Client: The target is Regulator of ribonuclease activity B domain-containing protein, from Gammaproteobacteria.

Target sequence: MLGAKSMKSNNYERNVKVLEALQDAGSNVDKEHNIEHHFYCVSEESYQKLLELGRSAGYKIMFEGSADYGDGKMWQLDLVKSVKPSIDVLEAQTLELEAFAEKTESDYDGWGTEVEV

Starting minibinder: NFEIERLKSKVEEFVKLLKKAEKNGNEEAAALPRKMIEIREKDLEFFFSPEEVKRFVEELKKEQ

Predicted complex (target, then binder):
Amino acid sequence: MLGAKSMKSNNYERNVKVLEALQDAGSNVDKEHNIEHHFYCVSEESYQKLLELGRSAGYKIMFEGSADYGDGKMWQLDLVKSVKPSIDVLEAQTLELEAFAEKTESDYDGWGTEVEV
Amino acid sequence: NFEIERLKSKVEEFVKLLKKAEKNGNEEAAALPRKMIEIREKDLEFFFSPEEVKRFVEELKKEQ
Repeated sequence: MLGAKSMKSNNYERNVKVLEALQDAGSNVDKEHNIEHHFYCVSEESYQKLLELGRSAGYKIMFEGSADYGDGKMWQLDLVKSVKPSIDVLEAQTLELEAFAEKTESDYDGWGTEVEV
Repeated sequence: NFEIERLKSKVEEFVKLLKKAEKNGNEEAAALPRKMIEIREKDLEFFFSPEEVKRFVEELKKEQ
């Protein structure tokens, strides 16, 4: 398959800013970080499909949960993978996960991690 | 910095959901936004001290 990863994600500027903030906070980017990607779903079907895609792509579940607020239900899913954070790695993950969100009618809501010294 | 504003907005959204669940006495529904706030607090700590983040969240919870 000719799946070139030369494109920027929709979150490129976010990835740059968060990576800069991580480094400014003192993190050693030569160490692996658990990069926790946040998702929001409004249907159980979207949630289950996203979970299947994420696990098939090697992500683990960091958090999952749902709640009914009367005027709608919400599902939250955090998928995690341990990587050495660089802009290239974060862009590859983000492009993949944005595609998963599009396929499943879910929302990709960025990522976070813990500082690693 | 637009990422800071985005993160603050997400915390505000989850605080609203928490207040809605608490107003309705629905502790099961309150558990999710509590966890979501915790997760987003950690994201904000890249930009602010833990004390600043905690104060921000507490002030949101005090709003009518």

Consultant: All structures and outcomes here are computed predictions, not measurements.

Client: The first step is Arg40→Ile in the binder's second helix. What happens?

Consultant: Arg40 packs on the target's His38 and forms a salt bridge with its Asp109. The variant scores far below the start, with no reliable pose. Isoleucine cannot pair with aspartate, which probably matters here.

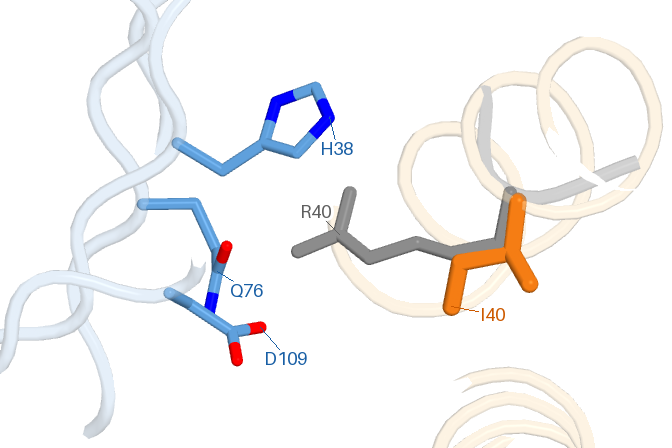
Arg40→Ile overlaid on the earlier pose near His38, Gln76 and Asp109, with the old side chain gray, the new one orange and target residues blue. Each close-up shows one of several predicted models, with close polar atoms joined by dashes; only those that persist from model to model count as bonds in the text.

Client: And Leu17→Asn, in the first helix?

Consultant: Leu17 rests against the target's Tyr69 and Met74. This scores far below the start, and the binder's placement becomes uncertain. Polar asparagine is likely a poor partner for that greasy patch.

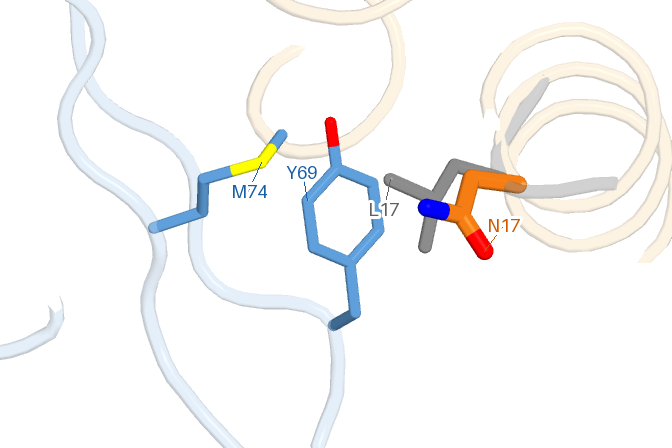
Leu17→Asn overlaid on the earlier pose beside Tyr69 and Met74.

Client: What about Leu32→Ile?

Consultant: Leu32, in the second helix, lies across the target's strand residues Phe63, Gly65, Ser66, Ala67 and Gln76. The result scores below the start and lacks a dependable pose. Both residues are hydrophobic, so shape may matter: isoleucine branches nearer the backbone.

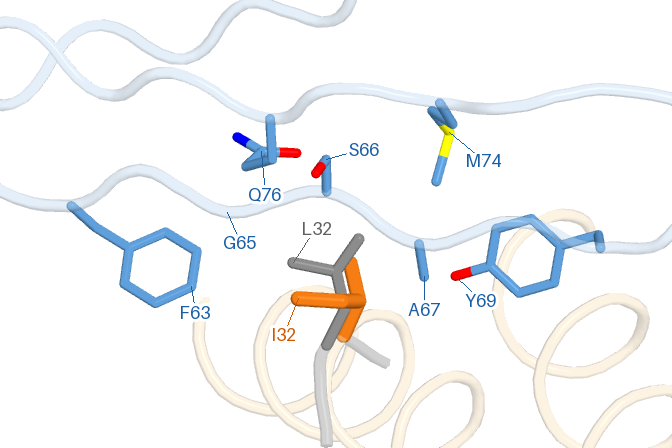
Leu32→Ile with target residues including Phe63, Gly65, Ser66 and Ala67.

Client: How do Pro33→Ser, Lys35→Arg and Asp43→Ser fare together?

Consultant: All are in the second helix. Pro33 grazes the target's Tyr69, Lys35 packs on Phe63, and Asp43 hydrogen-bonds to His38. The combination scores far above the start and becomes the best design so far.

The pose shifts. Ser33 hydrogen-bonds to Tyr69, Arg35 adds a salt bridge to Asp78, and Ser43 bonds to Arg14. The binder's Arg6 and Lys10 gain contacts with the target's Tyr108 and Asp107 respectively, while its Phe2 loses contacts. Removing proline may steady the helix, but no single change can take the credit.

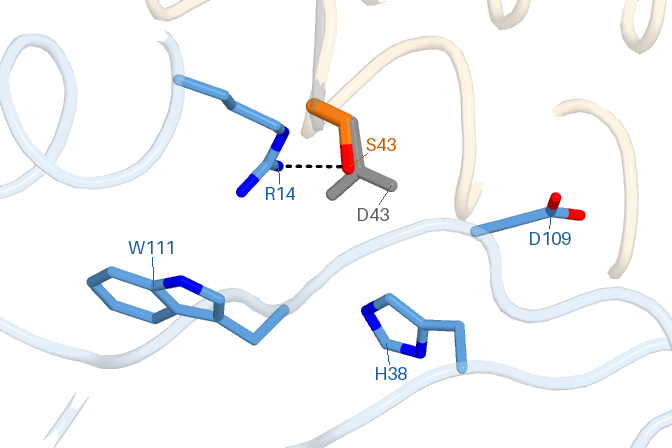
Asp43→Ser, with the old binder overlaid on the new pose, near Arg14, His38, Asp109 and Trp111.

Client: From that design, what about Asn26→Asp, Arg35→Lys and Phe46→Arg?

Consultant: Asn26, in the binder's loop, hydrogen-bonds to the target's Asp68 backbone. Arg35 meets Phe63 and Asp78, and Phe46 packs on Val18 and Ala21 of a target helix. This step scores far below the best design so far, with no trustworthy pose. Placing acid beside Asp68, or charge on a hydrophobic patch, could be responsible.

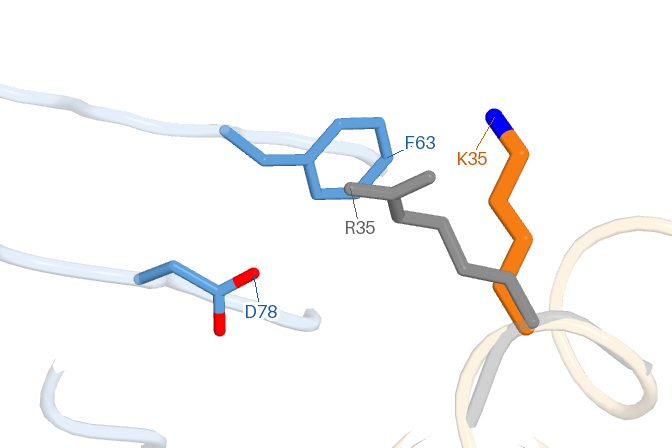
Arg35→Lys overlaid on the earlier pose beside Phe63 and Asp78.

Client: And Asn1→Lys, Ala29→Trp and Arg40→Lys?

Consultant: Asn1 only brushes the target's Glu13. Ala29 sits against Tyr69 and bonds to it through the backbone, while Arg40 engages Gln76 and Asp109. The trio scores far below the best design so far, and no clear pose emerges. Tryptophan may be too bulky, or lysine may not reproduce arginine's bonds.

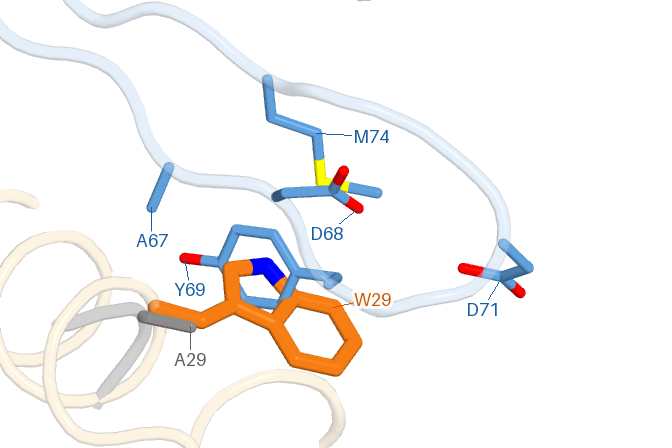
Ala29→Trp overlaid on the earlier pose near Ala67, Asp68, Tyr69, Asp71 and Met74.

Client: What do Arg6→Lys, Arg35→His and Ile39→His do?

Consultant: Arg6 bonds to the target's Asp109 and Tyr108 backbone, Arg35 meets Phe63 and Asp78, and Ile39 packs on His38 and Gln76. Together they score below the best design so far. Lys6 finds no lasting contact, His35 trades the salt bridge for a hydrogen bond, and His39 keeps only His38. The binder's Lys10 also loses Asp107, so weaker charge pairing is a plausible cause.

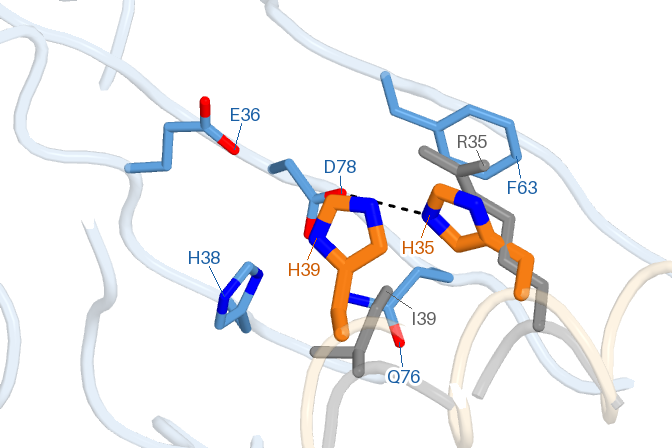
Ile39→His and Arg35→His near Glu36, His38, Phe63, Gln76 and Asp78.

Client: How about Leu17→Ile with Leu32→Met?

Consultant: Leu17 touches the target's Tyr69 and Met74, and Leu32 now covers Gly65, Ser66 and Ala67. The pair scores far below the best design so far, without a settled pose. Hydrophobicity alone seems insufficient at one or both sites.

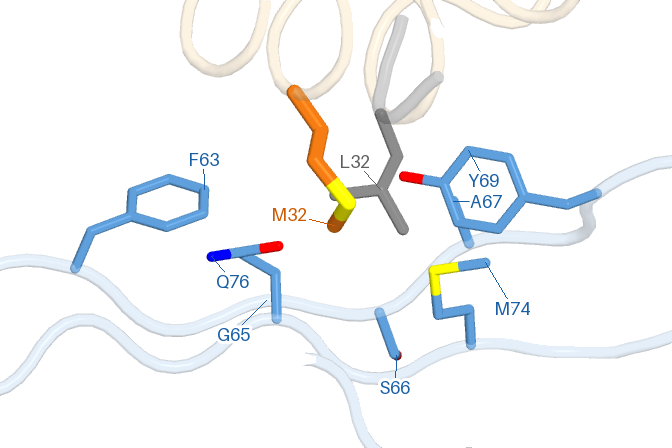
Leu32→Met with target residues including Gly65, Ser66 and Ala67.

Client: And Asn26→His with Ile39→Asn?

Consultant: Asn26 bonds to the target's Asp68 backbone, and Ile39 lies on His38 and Gln76. The variant scores far below the best design so far. His26 moves to Tyr69, Asn39 keeps only His38, and the binder's Arg40 loses its Gln76 bond. Poorer packing around Gln76 may outweigh the contacts gained elsewhere.

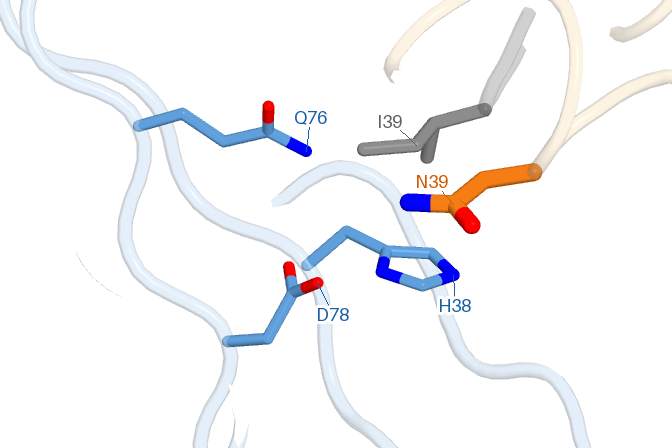
Ile39→Asn near His38, Gln76 and Asp78.

Client: What comes of Glu3→Ser, Phe14→His and Phe47→Leu?

Consultant: Glu3 packs on the target's Asn11 and Arg14, Phe14 on Tyr40, and Phe47 on Arg14 and Lys17. This scores below the best design so far. Ser3 has no steady partner, His14 stays on Tyr40, and Leu47 touches Lys17 and Val18. The binder's Arg6 also loses its bonds to Tyr108 and Asp109, suggesting a loosened first helix.

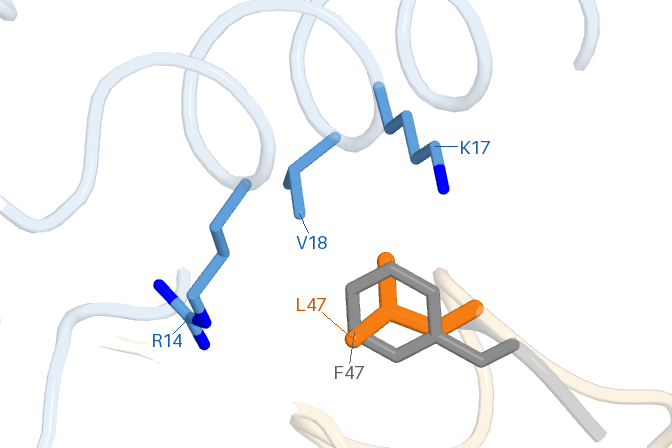
Phe47→Leu near Arg14, Lys17 and Val18.

Client: What about Glu3→Met with Arg35→Lys?

Consultant: Glu3 rests on the target's Asn11 and Arg14, while Arg35 meets Phe63 and Asp78. The pair scores above the best design so far, and both changes carry forward. Met3 keeps the same partners, and Lys35 keeps Phe63 without the salt bridge, which therefore looks dispensable. The binder's Lys10 gains a salt bridge to Asp109, and its Phe46 and Phe47 add packing. Those gains may explain the result, though neither change is isolated.

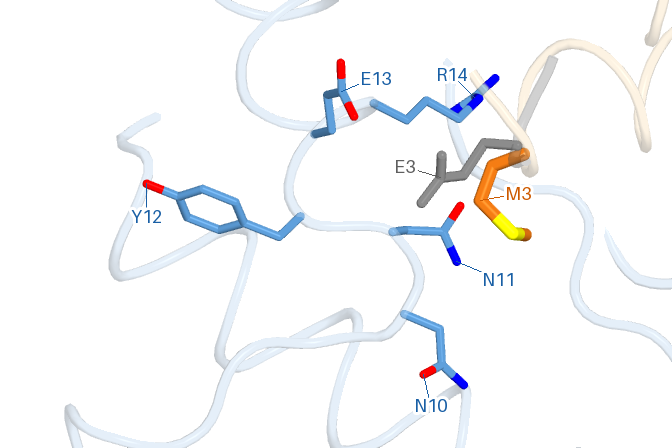
Glu3→Met beside target residues Asn10 through Arg14.

Client: And then Met3→Gln?

Consultant: Met3 packs on the target's Asn11 and Arg14. Glutamine scores above it, giving a new best design so far. Gln3 retains both contacts, packs on Asn10 and hydrogen-bonds to that residue's backbone. Its amide probably suits this polar loop while preserving similar reach.

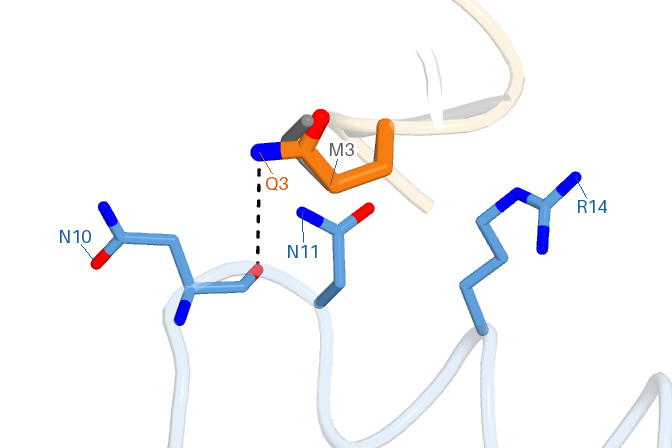
Met3→Gln near Asn10, Asn11 and Arg14.

Client: How does Ala29→Glu do?

Consultant: Ala29 packs on the target's Tyr69 and bonds to it through the backbone. The change scores far below the best design so far and leaves the pose uncertain. Glutamate may crowd this loop, and nearby Asp68 could repel it.

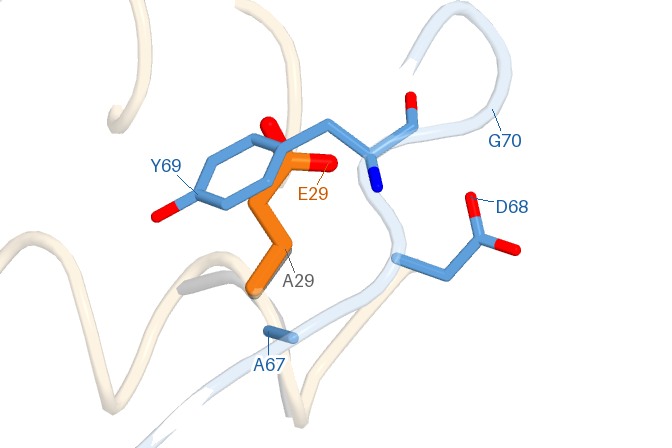
Ala29→Glu overlaid on the earlier pose near Ala67, Asp68, Tyr69 and Gly70.

Client: What about Asn1→Ser, Leu7→Phe and Leu32→Gln?

Consultant: Asn1 skims the target's Glu13 and Arg14, Leu7 skims Asp109, and Leu32 covers Gly65 through Ala67. The set scores far below the best design so far. Yet Ser1 bonds to Glu13, Phe7 packs on Asp109, and Gln32 bonds to the Gly65 backbone. Meanwhile the binder's Arg6 and Lys10 lose their salt bridges to Asp107. That loss, or giving up leucine's fit, may outweigh the additions.

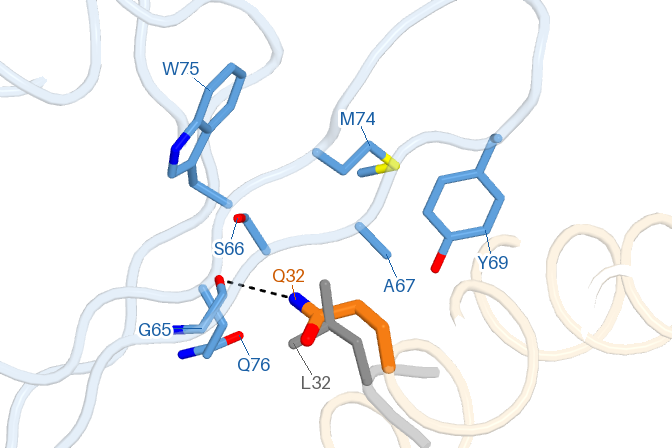
Leu32→Gln with target residues including Gly65, Ser66, Ala67 and Tyr69.

Client: And Ala29→His?

Consultant: Ala29 sits close against the target's Tyr69. With histidine, the design scores far below the best design so far and has no convincing pose. Tryptophan, glutamate and histidine differ chemically but are all larger than alanine, so limited room is the likeliest explanation.

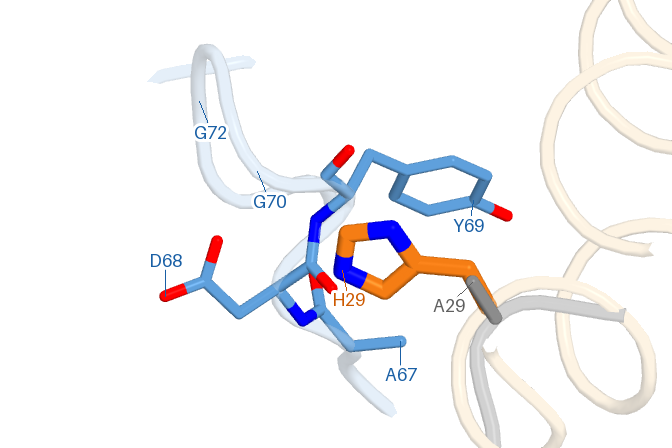
Ala29→His overlaid on the earlier pose near Ala67, Asp68, Tyr69, Gly70 and Gly72.

Client: What do Arg6→Met, Lys10→Asp and Ile39→Met give?

Consultant: Arg6 and Lys10 each form salt bridges with the target's Asp107 and Asp109, and Ile39 packs on His38 and Gln76. The variant scores far below the best design so far. Met6 has no stable contact, Asp10 puts negative charge beside Asp109, and Met39 shifts to Phe63, Gln76 and Asp78. Replacing attraction with repulsion probably accounts for much of the drop.

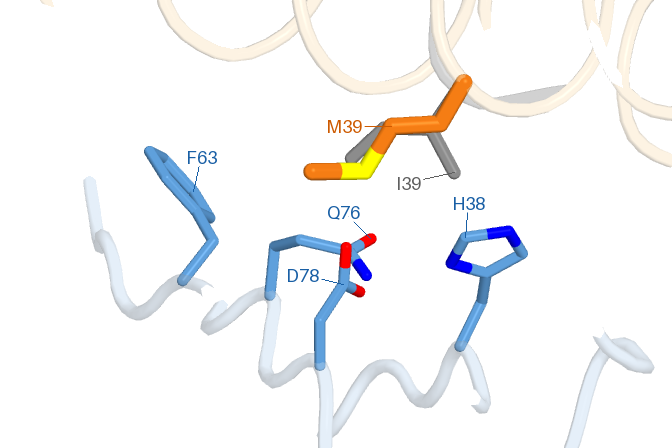
Ile39→Met near His38, Phe63, Gln76 and Asp78.

Client: Which design comes out best overall?

Consultant: The one from the Met3→Gln step, which scores far above the start and has a confidently predicted interface. It differs from the start by Glu3→Gln, Pro33→Ser and Asp43→Ser, with position 35 back to lysine.

Final sequence: NFQIERLKSKVEEFVKLLKKAEKNGNEEAAALSRKMIEIREKSLEFFFSPEEVKRFVEELKKEQ

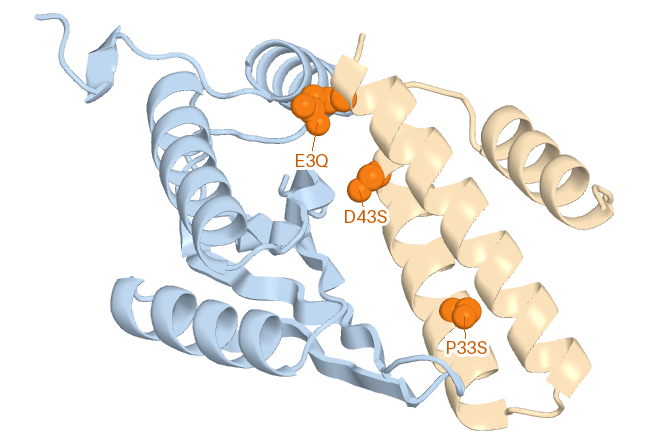
The final complex, with the target pale blue, the binder pale orange and side chains that differ from the start as orange spheres.

Client: So what does this target want from a binder?

Consultant: The predictions favor positive side chains facing its acidic patch: Arg6 and Lys10 at the target's Asp107 and Asp109, and Arg40 at Asp109. Around the target's Tyr69, they favor the binder's small Ala29, hydrophobic Leu17 and hydrogen-bonding Ser33. Leu32 suits the strand from Gly65 to Ala67, and Gln3 suits the loop at Asn10.

The evidence for the binder's Asn26, Ile39, Ser43 and phenylalanines at 14, 46 and 47 comes only from combined changes, so their individual importance is less certain. Position 35 accepts lysine or arginine against the target's Phe63.

The predictions argue against enlarging residue 29, replacing either interface leucine, or removing positive charge near the target's Asp109. Even conservative swaps can score below the original, and added hydrogen bonds do not guarantee stronger predicted binding.